Shaping a nanobody against a phosphohistidine phosphatase

A phenylalanine on a beta strand, next to a helix, is the landmark of this site on the phosphohistidine phosphatase of Actinophytocola. The binder is a nanobody, numbered sequentially along its chain rather than by an antibody scheme. All structures and binding outcomes here are computed, with no affinity measurements behind them.

Target sequence: MDRILVVVRHAKSDWQHDLVDEERPLAPRGRREAPLIGPWVAANVGDLDLVVCSTAVRTRETLALSGLAAATTRFDERVYAAAYQDLMSVLDEVPDDVARTAVIGHNPGLSDLVRVLTNEPVELKTAAVAVLTWRGGWPDVWSRRASLVSHATLRG

Starting nanobody: QVQLVESGGGLVQAGGSLRLSCAVSGRTFSINAIGWFRQAPGKEREFVATIIVKYDVALYADSVKGRFTISRDTAKNMVFLQMNSLKIEDTALYYCAVEERRSQEYSRRASGYDYWGQGTQVTVSS

The predicted pose of the binder on its target:
């Protein structure tokens, strides 16, 4: 069975607040661009089984605005400011019956994850989406043998 | 037990607005998500909107996005569905529903919801 991983970097966030990092919201541009994510994923991937979202405000707002459709949504604080190894551990735990998972998170961990899994020199900008695939189960993420199927940066 | 009572349904012309209310009572500390579903005659219940309580995140079905807004008043244990730009295809029996606490996962399926109200009818005319 092939697994599909959709890697989503949150939309542009606002740097002008006196808030702790976890609480920083999306900027107006990010709010305009986040809605582009769901339609792109639907057209290029189809329906998702699972969305795993960081607990930060900017990722939660990205999810809410994106229109991403999944049977199940999970919020996981290990995705917040994660290193790529933390992300691989989260993915390893995805149930075996899940074929298509999206992760909504942050750089540098998301860009590092794509590069490590696929050996492609991808840097994800805000509102970027990358689609990865491999044969096997979610624990096979540790084999670092995914293919990069497509990649886009969503701009209004 | 959690008990749910919907109100605010009625007859409205296409393009109009309605605000549905759901009074939530009972053992509310176990609530994971509170949502709205609807059922048109001859169809299965379909997801409309939900609020994920812990993160205060609202999720919407594609068919209602931009037109409907779900909100909470935690002090009054009330959940609302503001329905704008109503269409004839929005005609349905609208149910408030509660998903009991599950670790970190939130379903958009009716089968994921444990407690249901009796429903309030919304009828949109041309």
């Amino acid at each position: 069975m092939d697994r599909i991983l959709v890697v989503v970097r949150h939309a542009k966030s606002d740097w002008q607040h006196d808030l702790v990092d976890e609480e920083r919201p999306l900027a107006p541009r990010g709010r305009r661009e986040a809605p582009l994510i769901g339609p792109w994923v639907a057209a290029n991937v189809g329906d998702l089984d699972l969305v795993v979202c960081s607990t930060a405000v900017r990722t939660r707002e990205t999810l809410a605005l994106s229109g991403l459709a999944a049977a199940t949504t999970r919020f996981d604080e290990r995705v917040y400011a994660a290193a790529y190894q933390d992300l691989m551990s989260v993915l390893d735990e995805v149930p075996d019956d899940v074929a298509r998972t999206a992760v909504i998170g942050h750089n540098p961990g998301l860009s590092d994850l794509v590069r490590v899994l696929t050996n492609e020199p991808v840097e994800l900008k805000t509102a970027a989406v990358a689609v990865l695939t491999w044969r096997g189960g979610w624990p096979d993420v540790w084999s670092r043998r995914a293919s990069l199927v497509s990649h886009a940066t969503l701009r209004g | 037990q959690v008990q749910l009572v919907e109100s605010g349904g009625g007859l409205v012309q296409a393009g109009g607005s309605l605000r549905l209310s759901c009074a939530v009572s009972g053992r509310t500390f176990s609530i994971n998500a509170i949502g709205w579903f609807r059922q048109a005659p001859g169809k299965e219940r379909e997801f409309v909107a939900t609020i994920i309580v812990k993160y205060d995140v609202a999720l919407y079905a594609d068919s209602v996005k931009g037109r409907f807004t779900i909100s909470r008043d935690t002090a009054k244990n009330m959940v609302f569905l503001q329905m704008n730009s109503l269409k004839i295809e929005d005609t349905a029996l609208y149910y408030c529903a509660v998903e009991e606490r599950r670790s970190q996962e939130y379903s958009r399926r009716a089968s994921g919801y444990d407690y249901w109200g009796q429903g309030t009818q919304v009828t949109v005319s041309s």

In the starting model, CDR3 runs along that strand, with Gln104, Tyr106 and Arg108 forming backbone hydrogen bonds to target Phe75, Thr73 and Ala71, respectively. The side chain of Tyr106 joins Ile52, Tyr55 and Val57 of CDR2 around target Phe75. Each step mutates the best design so far, called the template, and is compared with it. Residues belong to the nanobody unless marked as the target's.

Step 1 evaluates Gln104Glu/Ser107Val, and the result is a predicted looser binder than the template. Gln104 bonds to target Phe75 through its backbone, while Ser107 only grazes target Ala71. The variant cannot be placed reliably, so the contacts do not reveal which mutation is responsible.

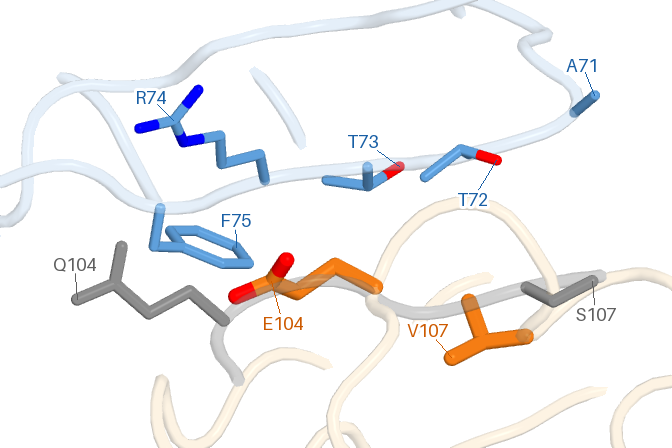
Gln104Glu/Ser107Val is laid onto the template's pose, with old side chains in gray, new ones in orange and target Ala71 through Phe75 in blue. Dashes in these pictures mark polar contacts in a single prediction; the description keeps to bonds found in a majority of the models.

Per the model, Glu105Gly/Tyr106Asn in step 2 probably lowers affinity. Glu105 rests against target Thr72 and Arg74, and Tyr106 against target Phe75. No dependable binding mode emerges, plausibly because both replacements remove packing surface and glycine loosens the loop.

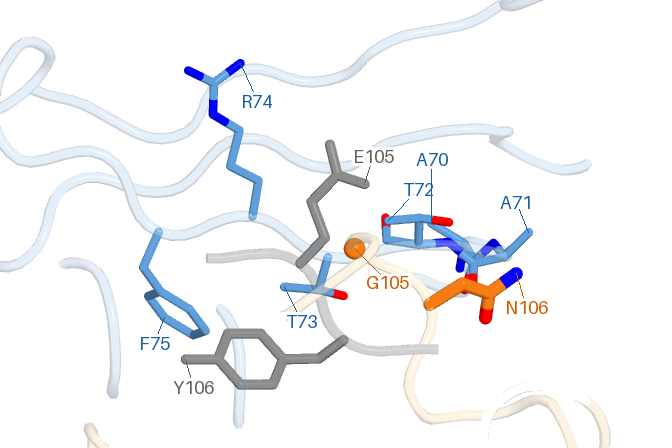
Glu105Gly/Tyr106Asn is overlaid on the template's pose beside target Ala70 through Phe75.

The computed verdict on step 3, Leu59Phe/Tyr106Ile, is reduced binding. Leu59 lightly touches target Leu63, Ala64 and Thr73, and the variant's position is uncertain. Isoleucine may be a poor substitute for a ring beside target Phe75, though the added bulk at 59 could also matter.

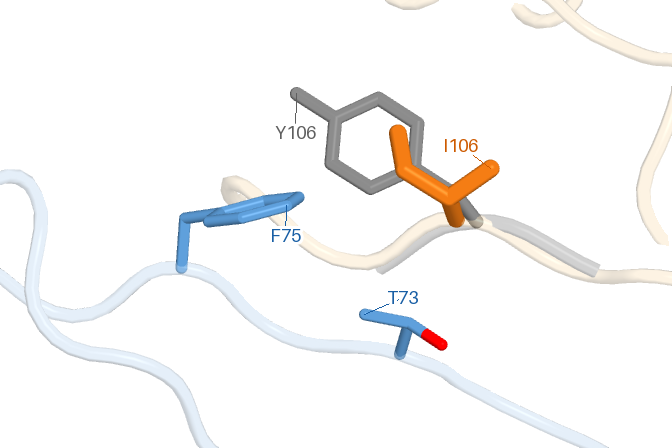
Tyr106Ile is shown with target Thr73 and Phe75.

Here is what Val57Thr/Ala58Pro does in step 4: it lowers predicted affinity. Val57 contacts target Arg60 and Phe75, and Ala58 skims target Ala64. The new contacts are unresolved, but threonine adds polarity at a packed position and proline constrains the backbone, so either could be costly. The starting design remains the template.

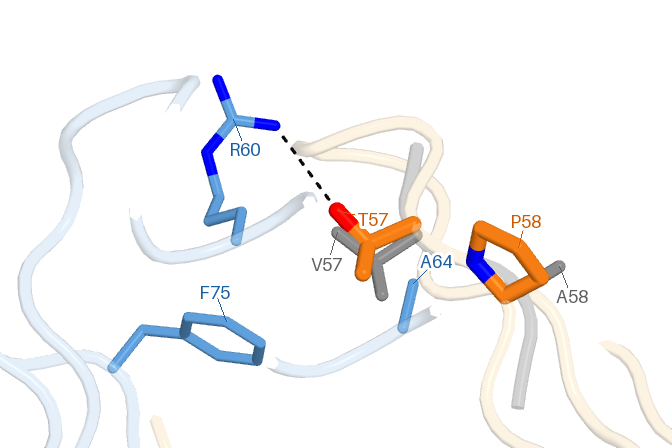
Val57Thr/Ala58Pro appears near target Arg60, Ala64 and Phe75.

In step 5 it is Glu105Asp that is evaluated, and the binder is predicted to be tighter. Aspartate keeps the packing against target Thr72 and Arg74 and adds a salt bridge to that arginine, while Leu59 settles against target Thr73. Since the charge is unchanged, the shorter side chain probably positions its carboxylate better. Asp105 is carried forward.

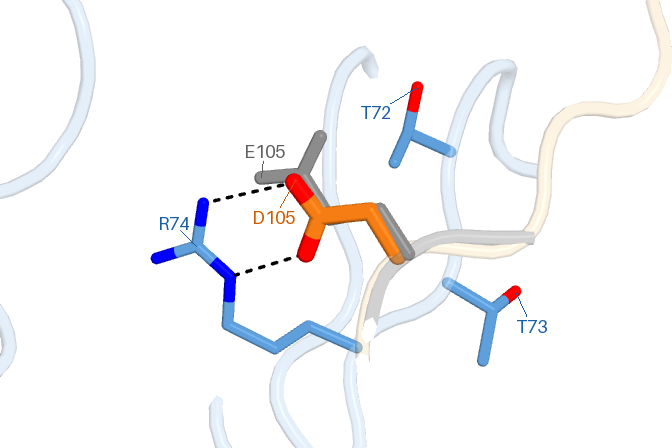
Glu105Asp is shown beside target Thr72, Thr73 and Arg74.

According to the model, Ser103Gly/Arg108Gln in step 6 probably boosts affinity. Position 103 has no lasting target contact in either form. Gln108 keeps the backbone bond to target Ala71 but gives up arginine's contacts with target Ala69 and Ala70, while framework Lys65 gains a hydrogen bond to the backbone of target Gly67. These exchanges do not clearly explain the gain. Both mutations enter the template.

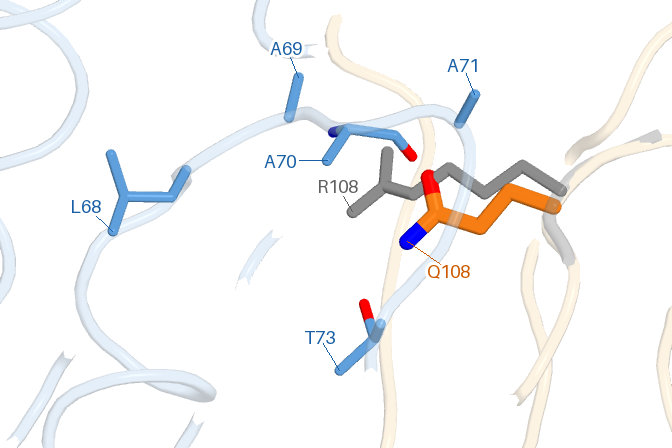
Arg108Gln is shown with target Leu68 through Ala71 and Thr73.

For step 7, Val57Ile/Gln104Glu, the predicted verdict is improved binding, and both are kept. Residue 57 shifts its packing from target Arg60 to Phe75, Glu104 preserves the backbone bond to target Phe75, and Tyr55 loses touch with target Thr55. Hydrophobic contact with the ring may help. Glu104 also appeared in step 1, a reminder that a paired result cannot judge either member alone.

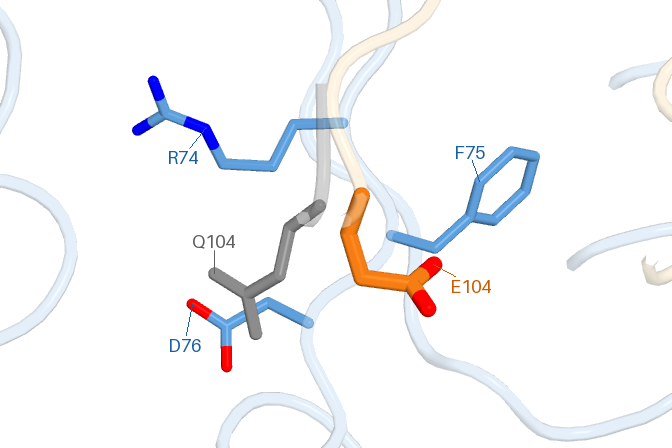
Gln104Glu appears alongside target Arg74, Phe75 and Asp76.

Here is the effect of Glu104Asp/Asp105Lys/Ser107Asp in step 8: predicted affinity stays about the same. Lys105 loses the packing and salt bridge with target Arg74. However, Asp104 now leans on target Phe75, Asp107 and Arg109 hydrogen-bond to target Thr72, and Gln108 to target Thr73. These gains may offset the loss. The template is unchanged.

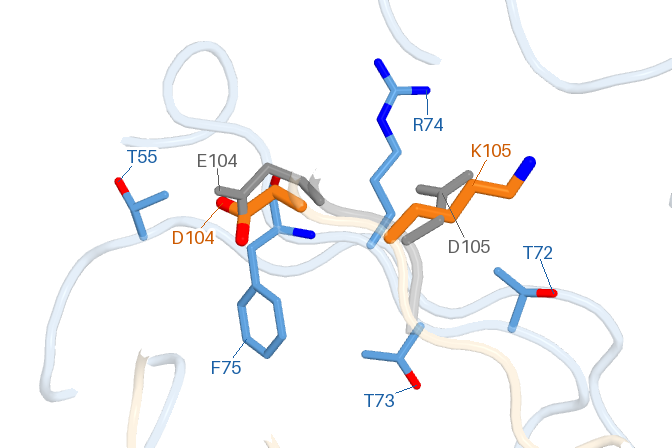
Glu104Asp/Asp105Lys is shown with target Thr55 and Thr72 through Phe75.

Step 9 tests Asp105Phe/Tyr106Phe, and the modelled binder is far looser than the template. The pair removes the carboxylate that meets target Arg74 and the hydroxyl of Tyr106, and no trustworthy complex results. Keeping a ring at 106 is evidently insufficient in this combination.

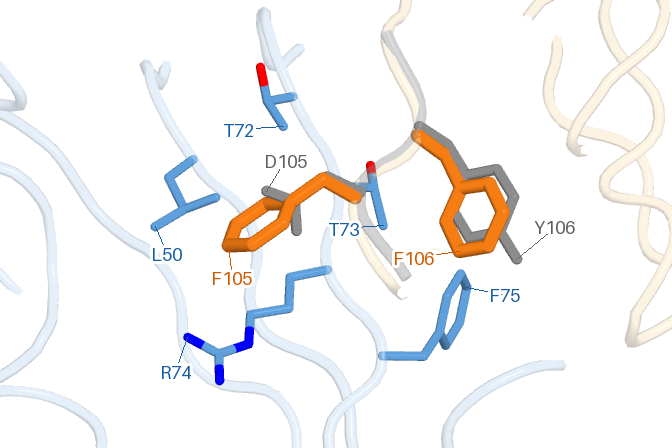
Asp105Phe/Tyr106Phe appears with target Leu50 and Thr72 through Phe75.

Per the model, Ile52Lys/Ser107Gly in step 10 probably lowers affinity sharply. Ile52 lies against target Phe75, Ser107 hardly reaches target Ala71, and the variant finds no clear placement. A charge in the hydrophobic cluster is a likely penalty, although glycine could also make CDR3 too flexible.

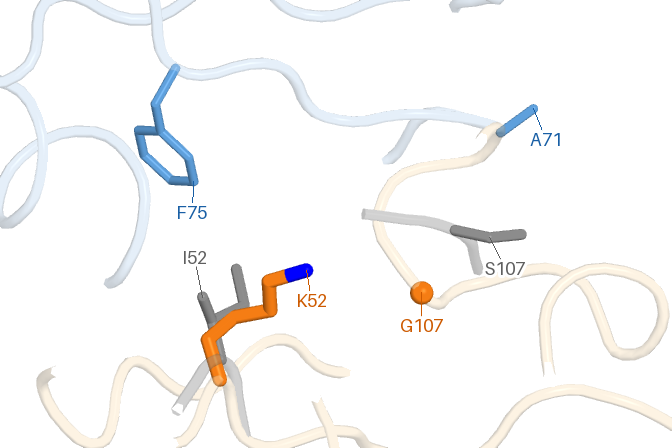
Ile52Lys/Ser107Gly is superimposed on the template's pose near target Ala71 and Phe75.

The verdict on step 11, the reversion Gln108Arg, is reduced binding in the prediction. Arginine regains packing with target Ala69 and a hydrogen bond to the backbone of target Ala70, but Leu59 loses its packing with target Leu63, as does Arg109 with target Ala71. This single mutation isolates a preference for glutamine, perhaps because arginine unsettles other contacts. Gln108 stays.

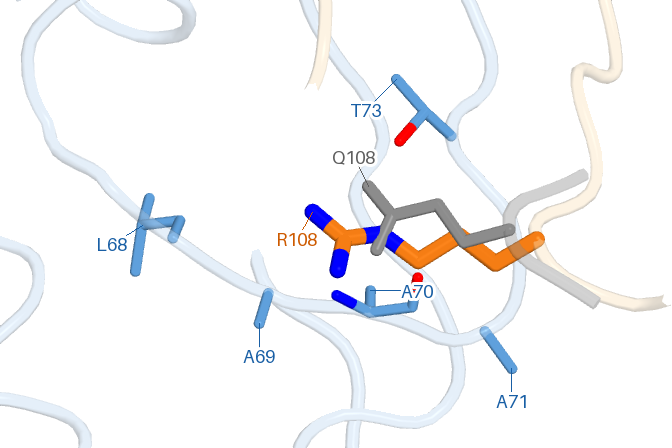
Gln108Arg is shown beside target Leu68 through Ala71 and Thr73.

Here is what Asn32Gly/Ile57Val/Arg109Leu does in step 12: it greatly raises predicted affinity. Val57 reaches both target Arg60 and Phe75, and Tyr55 recovers target Thr55, though Leu59 eases off target Thr73. Leu109 contacts target Ala71 as arginine did, and may suit its methyl group better. Position 32, in CDR1, makes no persistent contact before or after. The credit cannot be divided, and all three join the template.

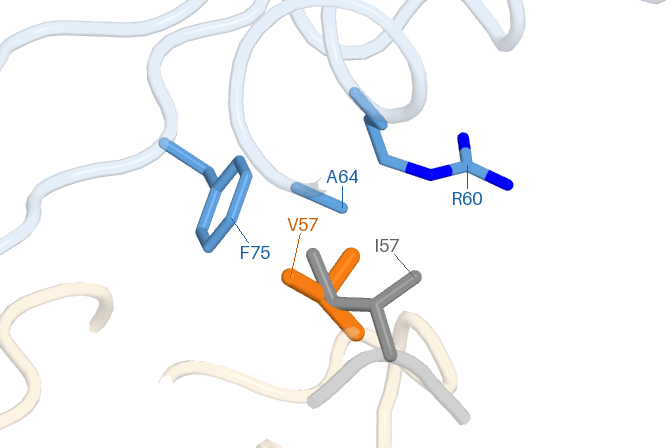
Ile57Val appears with target Arg60, Ala64 and Phe75.

In step 13 it is Ala58His/Leu109Val under evaluation, and the expected result is a tighter binder. His58, like alanine, only brushes target Ala64, and Val109 stays against target Ala71. Ile52 gains packing with target Thr73 while Leu59 loses it with target Leu63. The contacts offer no clear cause, and both mutations are retained.

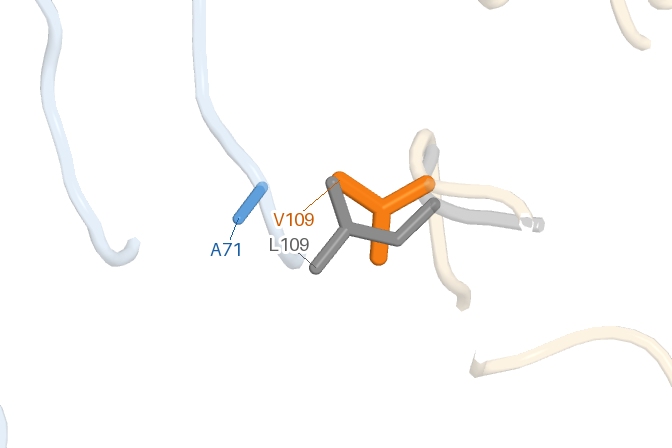
Leu109Val is shown next to target Ala71.

The model indicates that Leu59Asn/Tyr106Phe in step 14 probably weakens binding greatly. Phenylalanine could in principle preserve tyrosine's backbone bond to target Thr73 and packing with target Phe75, yet the variant has no convincing docked arrangement. The missing hydroxyl, the polar replacement of the lightly touching Leu59, or both may be responsible.

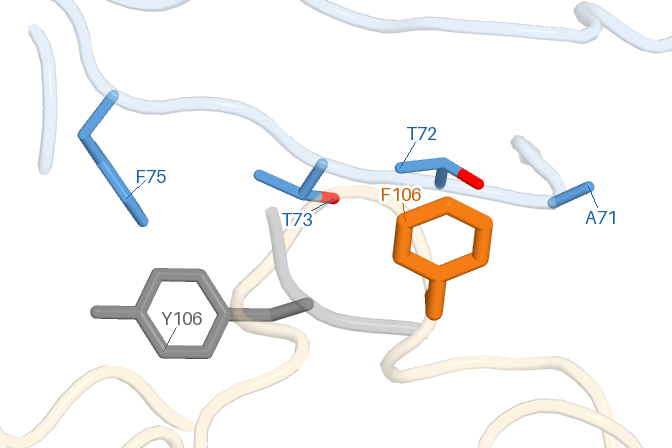
Tyr106Phe is laid onto the template's pose beside target Ala71, Thr72, Thr73 and Phe75.

The computed verdict on step 15, Asp105Thr/Tyr106Arg, is much reduced binding. The salt bridge to target Arg74 and the ring contact with target Phe75 disappear. The backbone bond to target Thr73 passes from residue 106 to 105, Glu104 loses its bond to target Phe75, and Arg106 merely grazes target Ala71 and Thr72. This suggests that CDR3 slips out of register along the strand.

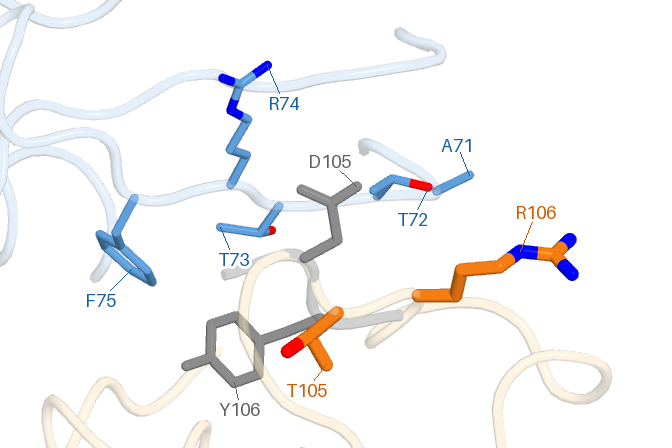
Asp105Thr/Tyr106Arg is shown along target Ala71 through Phe75.

Here is the effect of Tyr55Trp/Tyr106Gln in step 16: predicted affinity falls steeply. Tyr55 fits against target Thr55, Arg60 and Phe75, so both mutations alter the surroundings of the target's ring. The new geometry is uncertain, but tryptophan may be too large, and glutamine offers no aromatic face.

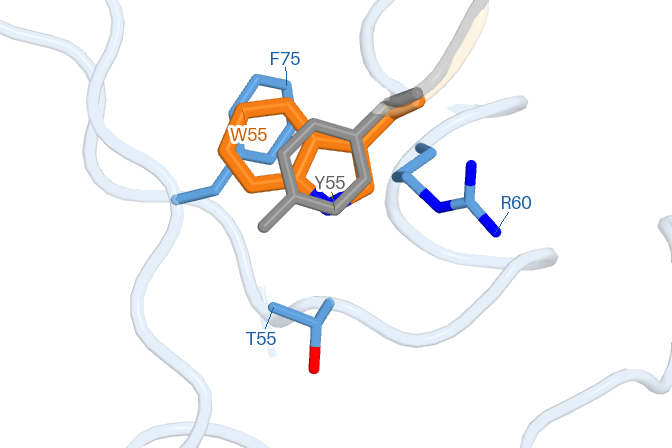
Tyr55Trp is overlaid on the template's pose with target Thr55, Arg60 and Phe75.

Step 17 evaluates Leu59Ile/Asp105Glu, giving a binder predicted to be looser than the template. Glu105 still touches target Thr72 and Arg74 but lacks the salt bridge, mirroring step 5. Ile59 no longer reaches the target helix, Tyr55 loses target Thr55, and Val57 loses target Phe75, so poorer CDR2 packing may contribute.

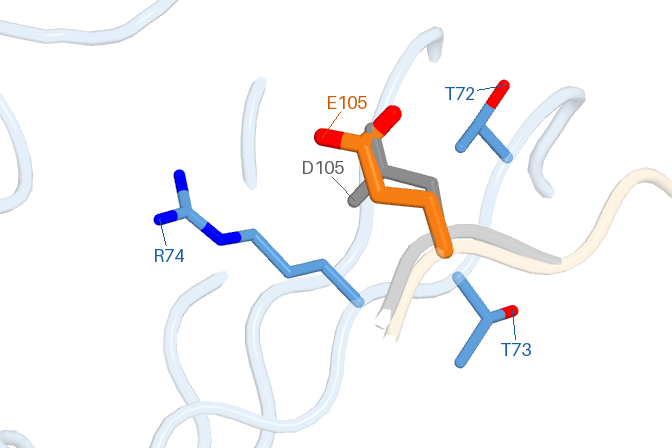
Asp105Glu appears beside target Thr72, Thr73 and Arg74.

Per the model, Asp105Gln/Gln108Leu in step 18 probably lowers affinity by a wide margin. Gln105 retains the packing but has no charge to pair with target Arg74. Leu108 keeps the backbone bond to target Ala71 and touches target Ala69, but loses the hydrogen bond to target Thr73. Packing seems unable to replace these polar interactions, and the template stands.

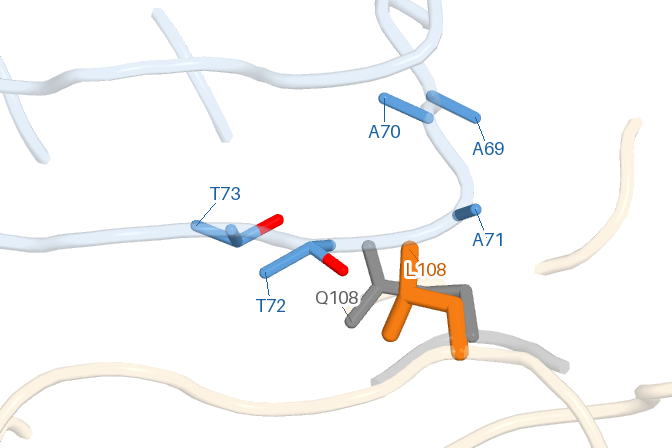
Gln108Leu is shown with target Ala69 through Thr73.

The best design comes from step 13 and is predicted to bind far better than the start, with a confidently modelled interface. It carries Asn32Gly/Ala58His/Ser103Gly/Gln104Glu/Glu105Asp/Arg108Gln/Arg109Val.

Final nanobody: QVQLVESGGGLVQAGGSLRLSCAVSGRTFSIGAIGWFRQAPGKEREFVATIIVKYDVHLYADSVKGRFTISRDTAKNMVFLQMNSLKIEDTALYYCAVEERRGEDYSQVASGYDYWGQGTQVTVSS

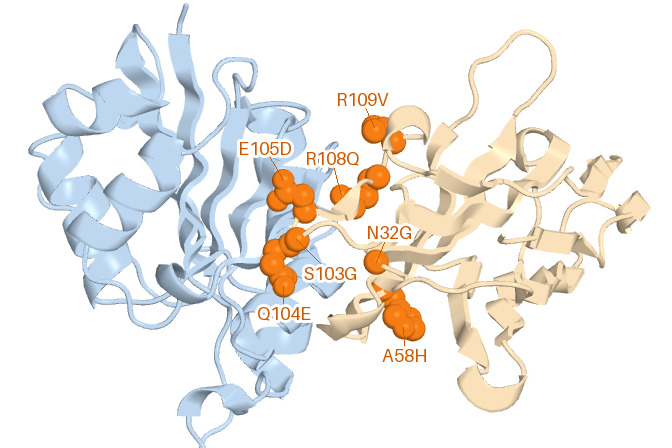
The whole final complex shows the target in pale blue, the nanobody in pale orange and side chains that differ from the start as orange spheres.

The predictions favor a binder that pairs with the target strand through the backbones of residues 104, 106 and 108, and surrounds target Phe75 with aliphatic side chains at 52 and 57 and tyrosines at 55 and 106. The clearest side-chain preferences, each isolated by a single mutation, are aspartate over glutamate at 105, facing target Arg74, and glutamine over arginine at 108, near target Thr73. A compact hydrophobic residue at 109, against target Ala71, also features in the best designs, although it never changed alone.

The predictions argue against replacing Tyr106: every such variant fares worse, though each carries a second mutation. With the same caveat, they discourage charge or polarity at 52, 57 and 59, and a larger ring at 55. Asp105 is best kept too, since the only variant that gives it up without a predicted loss gains new hydrogen bonds to the strand.